# Side-chain requirements of a nanobody against a winged helix DNA-binding domain-containing protein

The surface covered by the nanobody is largely helical. Its target, a winged helix DNA-binding domain-containing protein, presents a mostly nonpolar patch from a helix early in the chain, beside a C-terminal helix that mixes leucines with charged residues.

The target sequence, which may be a single domain of the protein, is: MINISNLNKEFESRVRLGIMSVLMVNEWVDFTEMKNLLEITDGNLASHSTALEKSDYIEVKKEFVGKKPRTSYRATASGKKAFDEHLTALEKLLGR

The starting nanobody is: EVQLVESGGGLVKPGGSLRLSCAASGFTISNHRTFWFRQAPGKEREFVSAISIIGSTTAADSVKGRFTISRDNAKNSLYLQMNSLRAEDTAVYYCVTLFISLRGFTYYWGQGTLVTVSS

Here is the predicted structure of the unmutated complex.
């Protein structure tokens, strides 16, 4: 019996899963590094990171290194917990 | 190269205790969700316990309160403390690590270590 009510809709996206998996093990990852690690476009990263930020699962830091803007991401405590809970729910579905 | 090597299995009497170890090489174990699974003769593989990257643990109902998963980051190792062992705990125990990529989930399995609970 599959119980999908425990799955997190934000993590139905492979891109958002990928972003969180990177941020679970790295504190701050900038836009360029994230894009390269996931091999995705600027727009794809921007839209999915906005969705995660709106859910309070990541923190977005915008700053300047010299005169160049830099956007960086890190997972919040709630984002890490939600990701863990999603993985736990998936494992229960697959382990049965 | 990802490698997981279990040890610490053996023969133990009912009610006894045993501690399993899993030495990881080729990756940093604390950067991954890691697991113990087991397989009794003639049965399917069964989830035993998991520890997440942030240290949250889960365990199968059949072992809750008796088995405790832990890891030692300095030794790059995963452990399973098994207490109050029963005959039904007899199985080969596997150390398992999850790797997540955009291509999906990949599970790496160790070779297993045999635990026999018998009078």
């Amino acid at each position: 019996m599959i119980n999908i009510s425990n799955l997190n809709k934000e993590f139905e996206s492979r891109v958002r899963l990928g972003i969180m998996s990177v941020l679970m093990v790295n504190e701050w990852v900038d836009f360029t590094e994230m894009k390269n690690l996931l091999e995705i476009t600027d727009g794809n990263l921007a839209s999915h990171s906005t969705a995660l930020e709106k859910s309070d699962y990541i923190e977005v830091k915008k700053e300047f290194v010299g005169k160049k803007p830099r956007t960086s991401y890190r997972a919040t405590a709630s984002g890490k917990k939600a990701f863990d809970e999603h993985l736990t729910a998936l494992e229960k579905l697959l382990g049965r | 190269e990802v490698q997981l090597v279990e040890s610490g299995g053996g023969l133990v009497k009912p009610g006894g205790s045993l501690r399993l170890s899993c030495a990881a090489s080729g990756f940093t174990i604390s950067n991954h969700r890691t697991f113990w699974f087991r397989q009794a003769p003639g049965k399917e593989r069964e989830f035993v316990s998991a520890i997440s990257i942030i240290g949250s643990t889960t365990a199968a109902d059949s072992v809750k309160g008796r088995f405790t998963i832990s890891r030692d980051n300095a030794k790059n190792s995963l452990y399973l403390q098994m207490n109050s062992l029963r005959a039904e705990d007899t199985a080969v125990y596997y150390c398992v690590t999850l790797f997540i990529s955009l291509r999906g989930f990949t599970y790496y399995w160790g070779q297993g270590t045999l635990v026999t609970v018998s009078s």

All structures and outcomes described here are predictions from a structural model, plausible but untested by experiment. Residues are numbered sequentially along each chain, not by an antibody scheme. Each candidate is made from, and compared with, the best design so far, called the incumbent.

## 1. F35H

Phe35, in the binder's first complementarity-determining region (CDR1), rests against target Glu91. Binding by the F35H variant is predicted to surpass that of the starting design, and it becomes the incumbent. His35 keeps the contact and adds a hydrogen bond to Glu91, so a polar ring probably suits the carboxylate better than a hydrocarbon one. Other contacts shift too, with binder Phe47 reaching target Glu91 and Lys92.

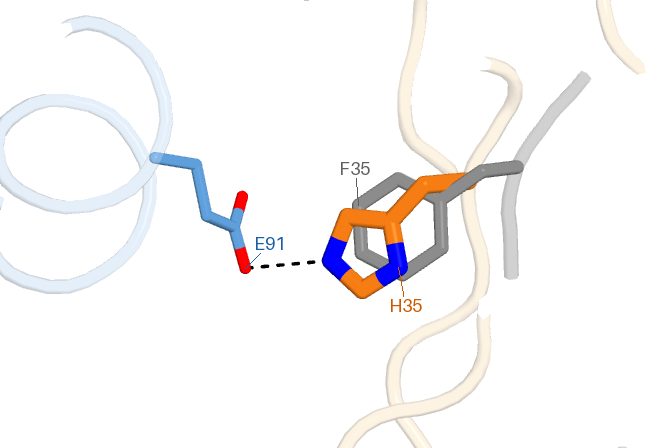
F35H beside target Glu91, with the old side chain gray, the new one orange and target residues blue. These views use one predicted model apiece and draw its polar contacts as dashes; the discussion ignores those that don't recur across predictions.

## 2. L98W

L98W enlarges a CDR3 residue that touches target Leu87. The prediction marks this candidate as probably a worse binder, and Leu98 stays. Tryptophan spreads across target Leu87, Leu90 and Glu91, but binder Phe47 and Thr58 lose contacts with the same helix. The bulky ring may gain its own contacts by unseating those of its neighbours.

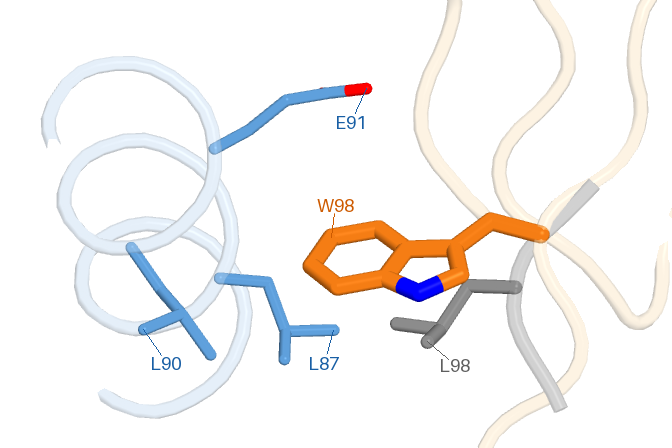
L98W with target Leu87, Leu90 and Glu91.

## 3. F105M

Phe105 of CDR3 lies against target Leu17, Leu87 and Leu90, bridging the two helices. As a variant of the incumbent, F105M is expected to be a stronger binder, and it is carried forward. Methionine touches the same three leucines, so the contacts alone do not explain the gain. Its flexible chain may fit among them more easily than a rigid ring.

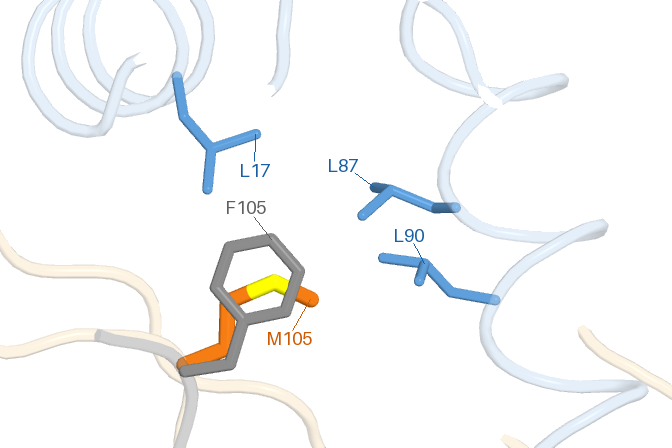
F105M among target Leu17, Leu87 and Leu90.

## 4. I53V and T58I

These substitutions both fall in CDR2, where Ile53 meets target Met24 and Val25, and Thr58 meets target Thr88. Modelled in complex with the target, the double variant is seemingly a stronger binder, and both changes are kept. Val53 and Ile58 retain the same partners. A better fit at the first site or more nonpolar surface at the second could be responsible, but neither is tested alone.

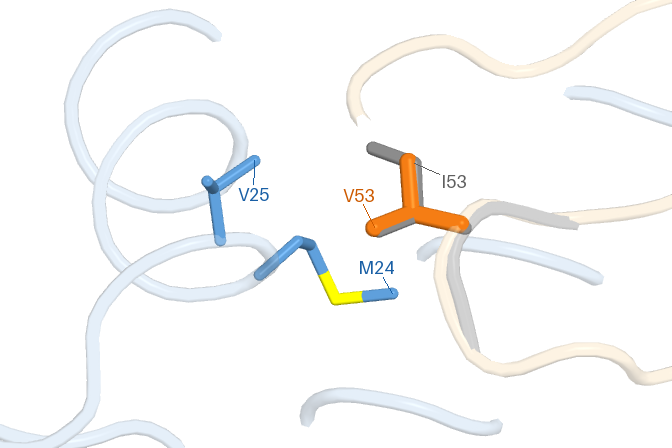
I53V against target Met24 and Val25.

## 5. R103E

R103E reverses the charge of a CDR3 residue that makes a backbone hydrogen bond with target Arg14. Predicted binding resembles that of the incumbent, which is retained. Glu103 only grazes Arg14 and forms no salt bridge, suggesting that an opposite charge nearby is of little use unless the two groups actually meet.

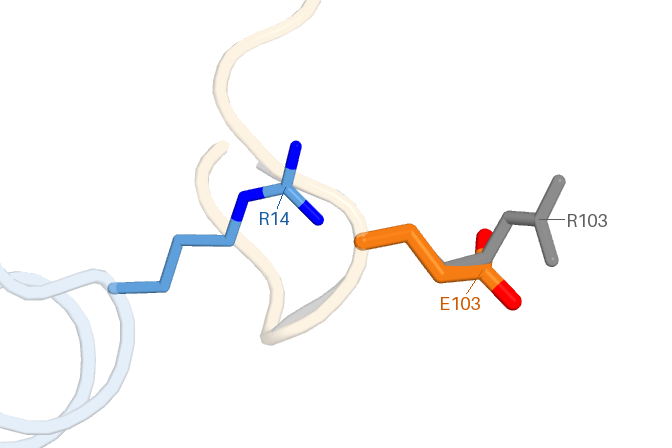
R103E near target Arg14.

## 6. N31K and L102I

Binder Asn31 touches target Val25, while binder Leu102 lies against target Val15, Leu38 and Ile40 and makes a backbone hydrogen bond with Arg14. Together, N31K and L102I are computed to be a probably neutral change, and neither is adopted. Lys31 still touches Val25, whereas Ile102 keeps only Val15 and Ile40. Either the lost interactions are minor or the substitutions offset each other.

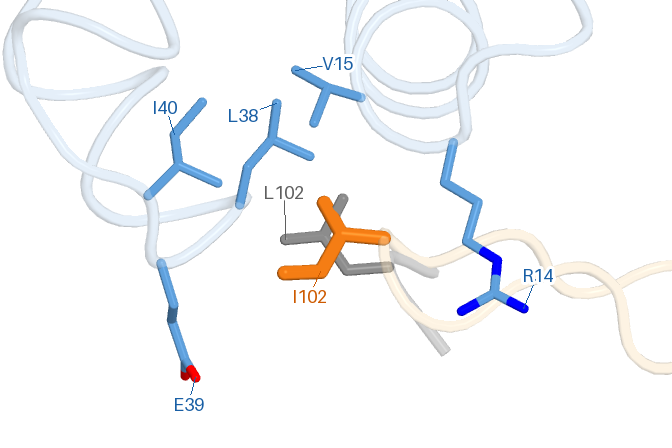
L102I with target Arg14, Val15, Leu38, Glu39 and Ile40.

## 7. R33W and I100S

Arg33 of CDR1 forms salt bridges with target Asp84 and Glu91, hydrogen-bonds to Thr88 and leans on Leu87. Ile100 of CDR3 contacts target Leu17, Ser21 and Phe83. With R33W and I100S, the candidate is predicted to be a far weaker binder and is set aside. It cannot be placed reliably on the target. Losing the charge pairs, the nonpolar packing or both could account for this.

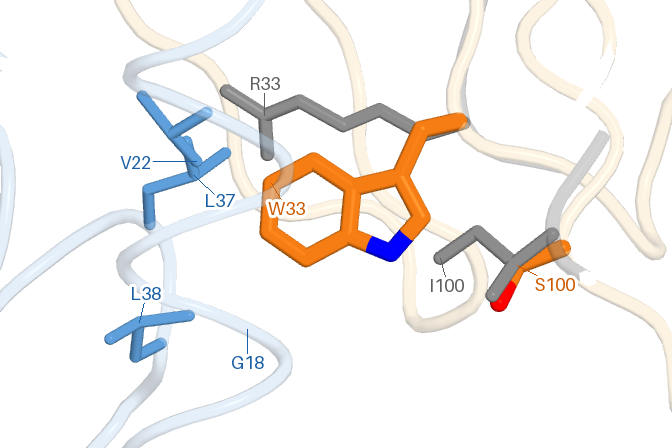
R33W and I100S, with the old binder laid onto the new pose and target Gly18, Val22, Leu37 and Leu38 drawn.

## 8. N31R and H35F

In CDR1, Asn31 contacts target Val25 and His35 hydrogen-bonds to target Glu91. The modelled N31R and H35F variant appears to bind more weakly, so the incumbent stands. Both new residues touch the same partners, but Phe35 cannot make the hydrogen bond, and binder Tyr107 also loses its bond to Glu91. Depriving that carboxylate of partners is a plausible cause, although this pair does not isolate it.

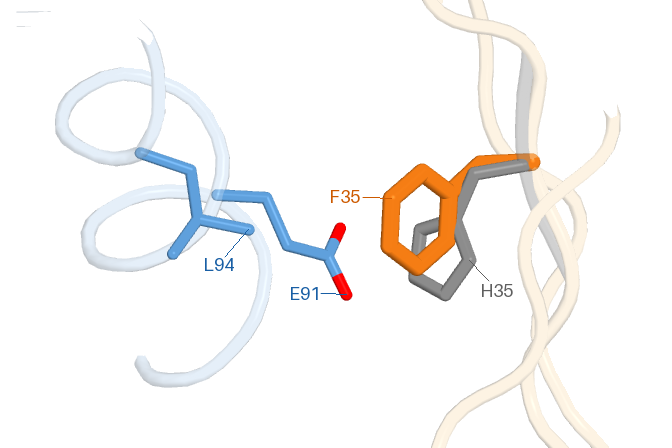
H35F with target Glu91 and Leu94.

## 9. R33E and Y107G

R33E replaces the binder arginine that bridges target Asp84 and Glu91, and Y107G removes a CDR3 ring that hydrogen-bonds to Glu91 and touches target Leu94. Binding is predicted to fall far behind that of the incumbent, which remains. No dependable arrangement of the complex emerges. Glutamate would probably be repelled by the two acids, and the missing tyrosine may add to the cost.

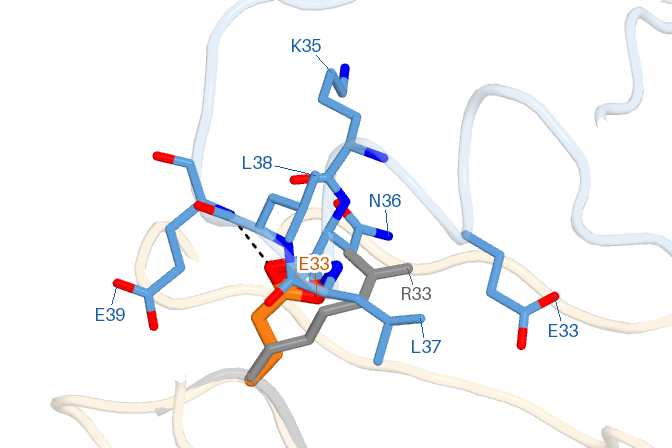
R33E, with the old binder laid onto the new pose and target Glu33 and Lys35 through Glu39 drawn.

## 10. H35F and I100L

Binder His35 bonds to target Glu91, and binder Ile100 sits against target Leu17, Ser21 and Phe83. The prediction for H35F with I100L is a much worse binder, and the pair is dropped. The hydrogen bond disappears, and both Leu100 and Met105 of the binder lose touch with Leu17. The penalty may therefore have both polar and nonpolar components.

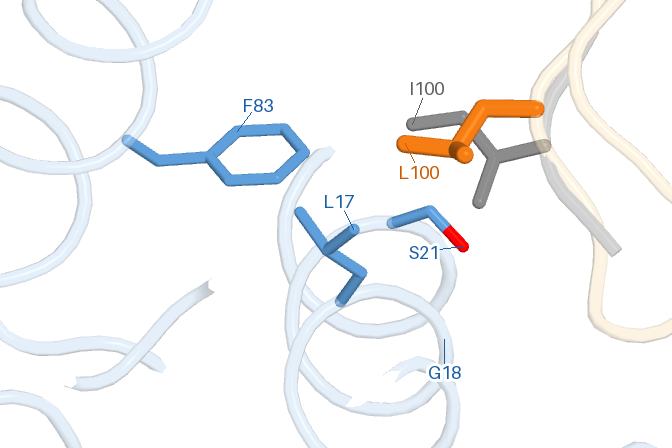
I100L with target Leu17, Gly18, Ser21 and Phe83.

## 11. R103N

R103N puts a small neutral amide in place of binder Arg103, whose link to target Arg14 is a backbone hydrogen bond. This variant is expected to bind about as effectively as the incumbent, and arginine stays. Asn103 scarcely reaches Arg14. Since positive, negative and neutral residues fare alike, this side chain probably contributes little.

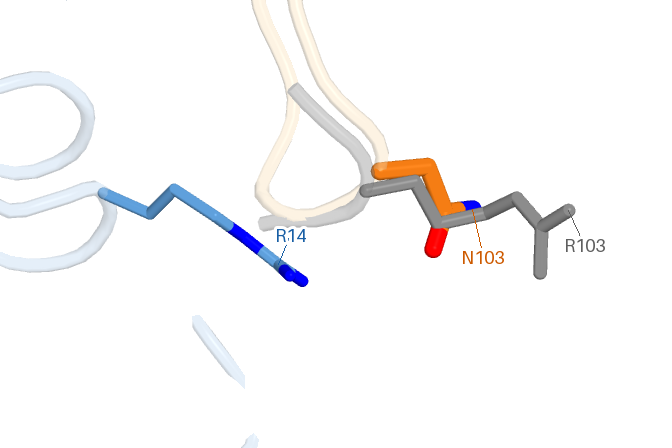
R103N near target Arg14.

## 12. R33L

R33L alone replaces the binder arginine that engages target Asp84, Leu87, Thr88 and Glu91. In the model, the variant seems a far weaker binder and is not kept. Its position on the target is too uncertain for contacts to be assigned. Here the loss belongs to position 33, most likely because leucine can supply neither the salt bridges nor the hydrogen bond.

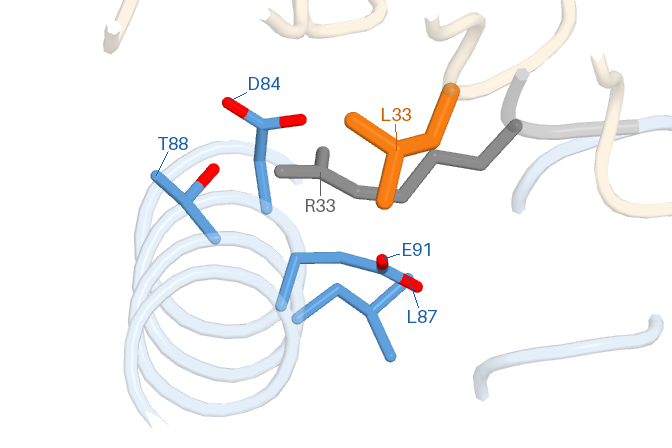
R33L with target Asp84, Leu87, Thr88 and Glu91.

## 13. H35F

H35F by itself restores the starting residue where binder His35 both touches and hydrogen-bonds to target Glu91. Computed binding trails that of the incumbent by a wide margin, and histidine is retained. Phe35 keeps the contact without the bond, while binder framework residues Phe37, Glu44 and Phe47 lose contacts near the target's C-terminus. This supports a preference for a polar partner at Glu91. Why the penalty is smaller alongside N31R in candidate 8 is unclear.

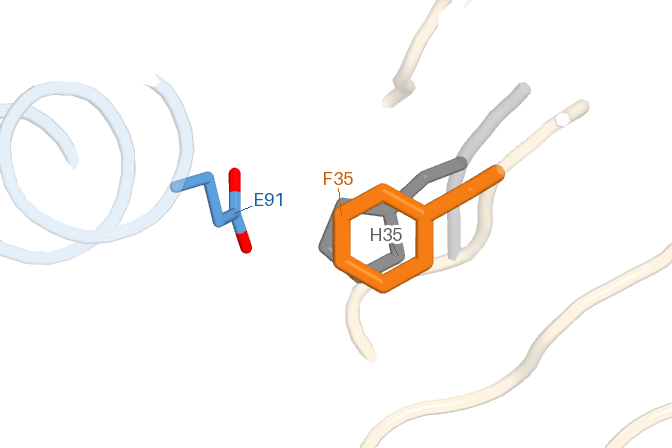
H35F beside target Glu91.

## 14. R33K

R33K preserves the positive charge with which binder Arg33 pairs with target Asp84 and Glu91. It is predicted to give a worse binder, so arginine remains. Lys33 keeps the salt bridge to Glu91 and the hydrogen bond to target Thr88, but loses the bridge to Asp84. Charge probably explains why it fares better than leucine, while arginine's broader guanidinium group seems necessary to span both acids.

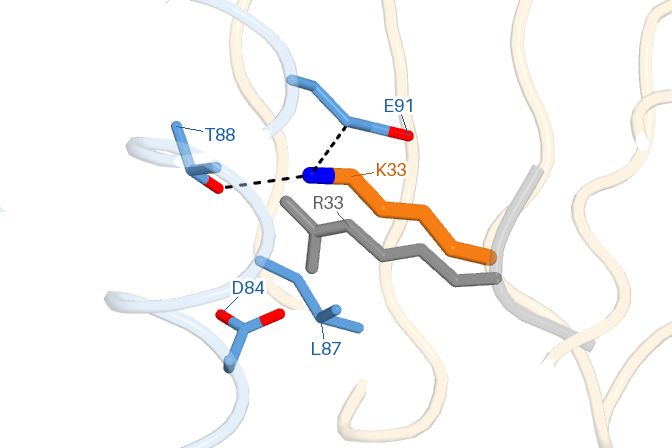
R33K with target Asp84, Leu87, Thr88 and Glu91.

## 15. M105F

M105F returns a ring to the site where binder Met105 meets target Leu17, Leu87 and Leu90. As a variant of the incumbent, it is a weaker predicted binder, and methionine is kept. All three leucines remain in contact, but binder Glu44 parts from target Arg96, and binder Leu102 from target Ile40. The result agrees with candidate 3 and suggests that the ring alters how the binder sits.

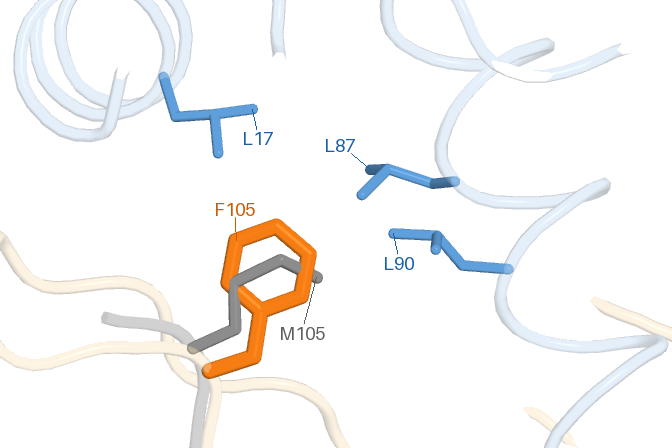
M105F among target Leu17, Leu87 and Leu90.

## 16. S52H and L102M

Ser52 of CDR2 hydrogen-bonds to target Asp84, and Leu102 of CDR3 covers target Val15, Leu38 and Ile40, with a backbone hydrogen bond to Arg14. Modelled with both S52H and L102M, the candidate appears to bind far more weakly and is discarded. Both new residues touch the same partners, but both hydrogen bonds are lost. Candidate 6 tolerates losing the Arg14 bond, which casts suspicion on His52 without establishing it as the cause.

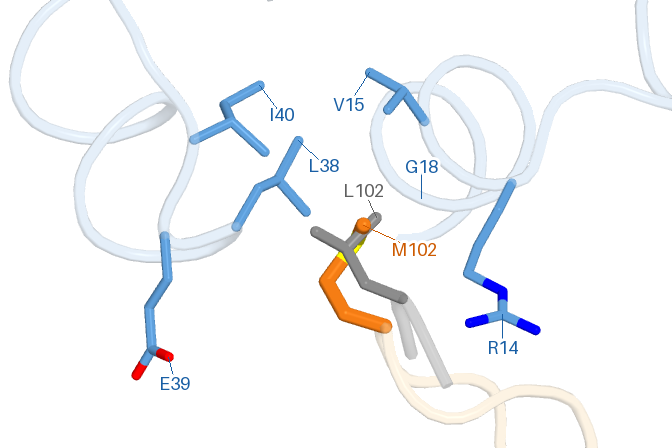
L102M with target Arg14, Val15, Gly18, Leu38, Glu39 and Ile40.

## The resulting design and the preferences of the target

The best design overall is candidate 4, which carries F35H, I53V, T58I and F105M. It is predicted to bind far better than the start, with moderate confidence in the modelled interface.

Its sequence is: EVQLVESGGGLVKPGGSLRLSCAASGFTISNHRTHWFRQAPGKEREFVSAISVIGSTIAADSVKGRFTISRDNAKNSLYLQMNSLRAEDTAVYYCVTLFISLRGMTYYWGQGTLVTVSS

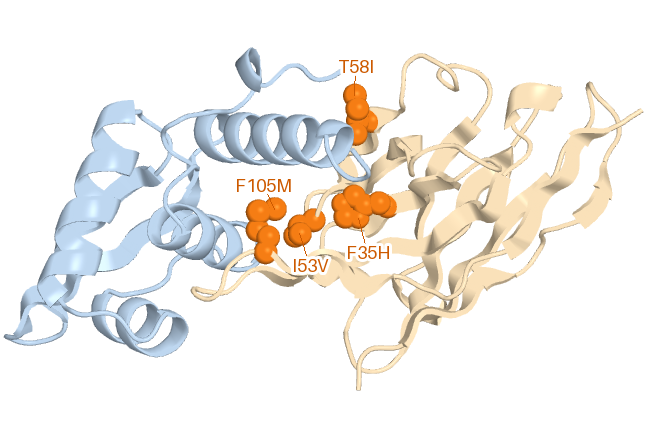
The final complex, with the target pale blue, the binder pale orange and side chains that differ from the start as orange spheres.

The predictions favor, above all, a binder that satisfies Asp84 and Glu91 on the target's C-terminal helix. Arginine at binder position 33 spans both acids, and histidine at 35 adds a hydrogen bond to Glu91. Binder Ser52 and Tyr107 bond to the same acids and seem worth keeping, although each is changed only in a pair.

Over the nonpolar surface, the predictions favor side chains of moderate size: methionine over phenylalanine at binder position 105, leucine over tryptophan at 98, and Val53 together with Ile58. Isoleucine is the cautious choice at 100, where the evidence comes only from double substitutions. Position 103 appears tolerant, as 31 and 102 may be. The changes to avoid are any of the tested replacements for Arg33, a nonpolar ring at 35, and aromatic bulk at 98 or 105.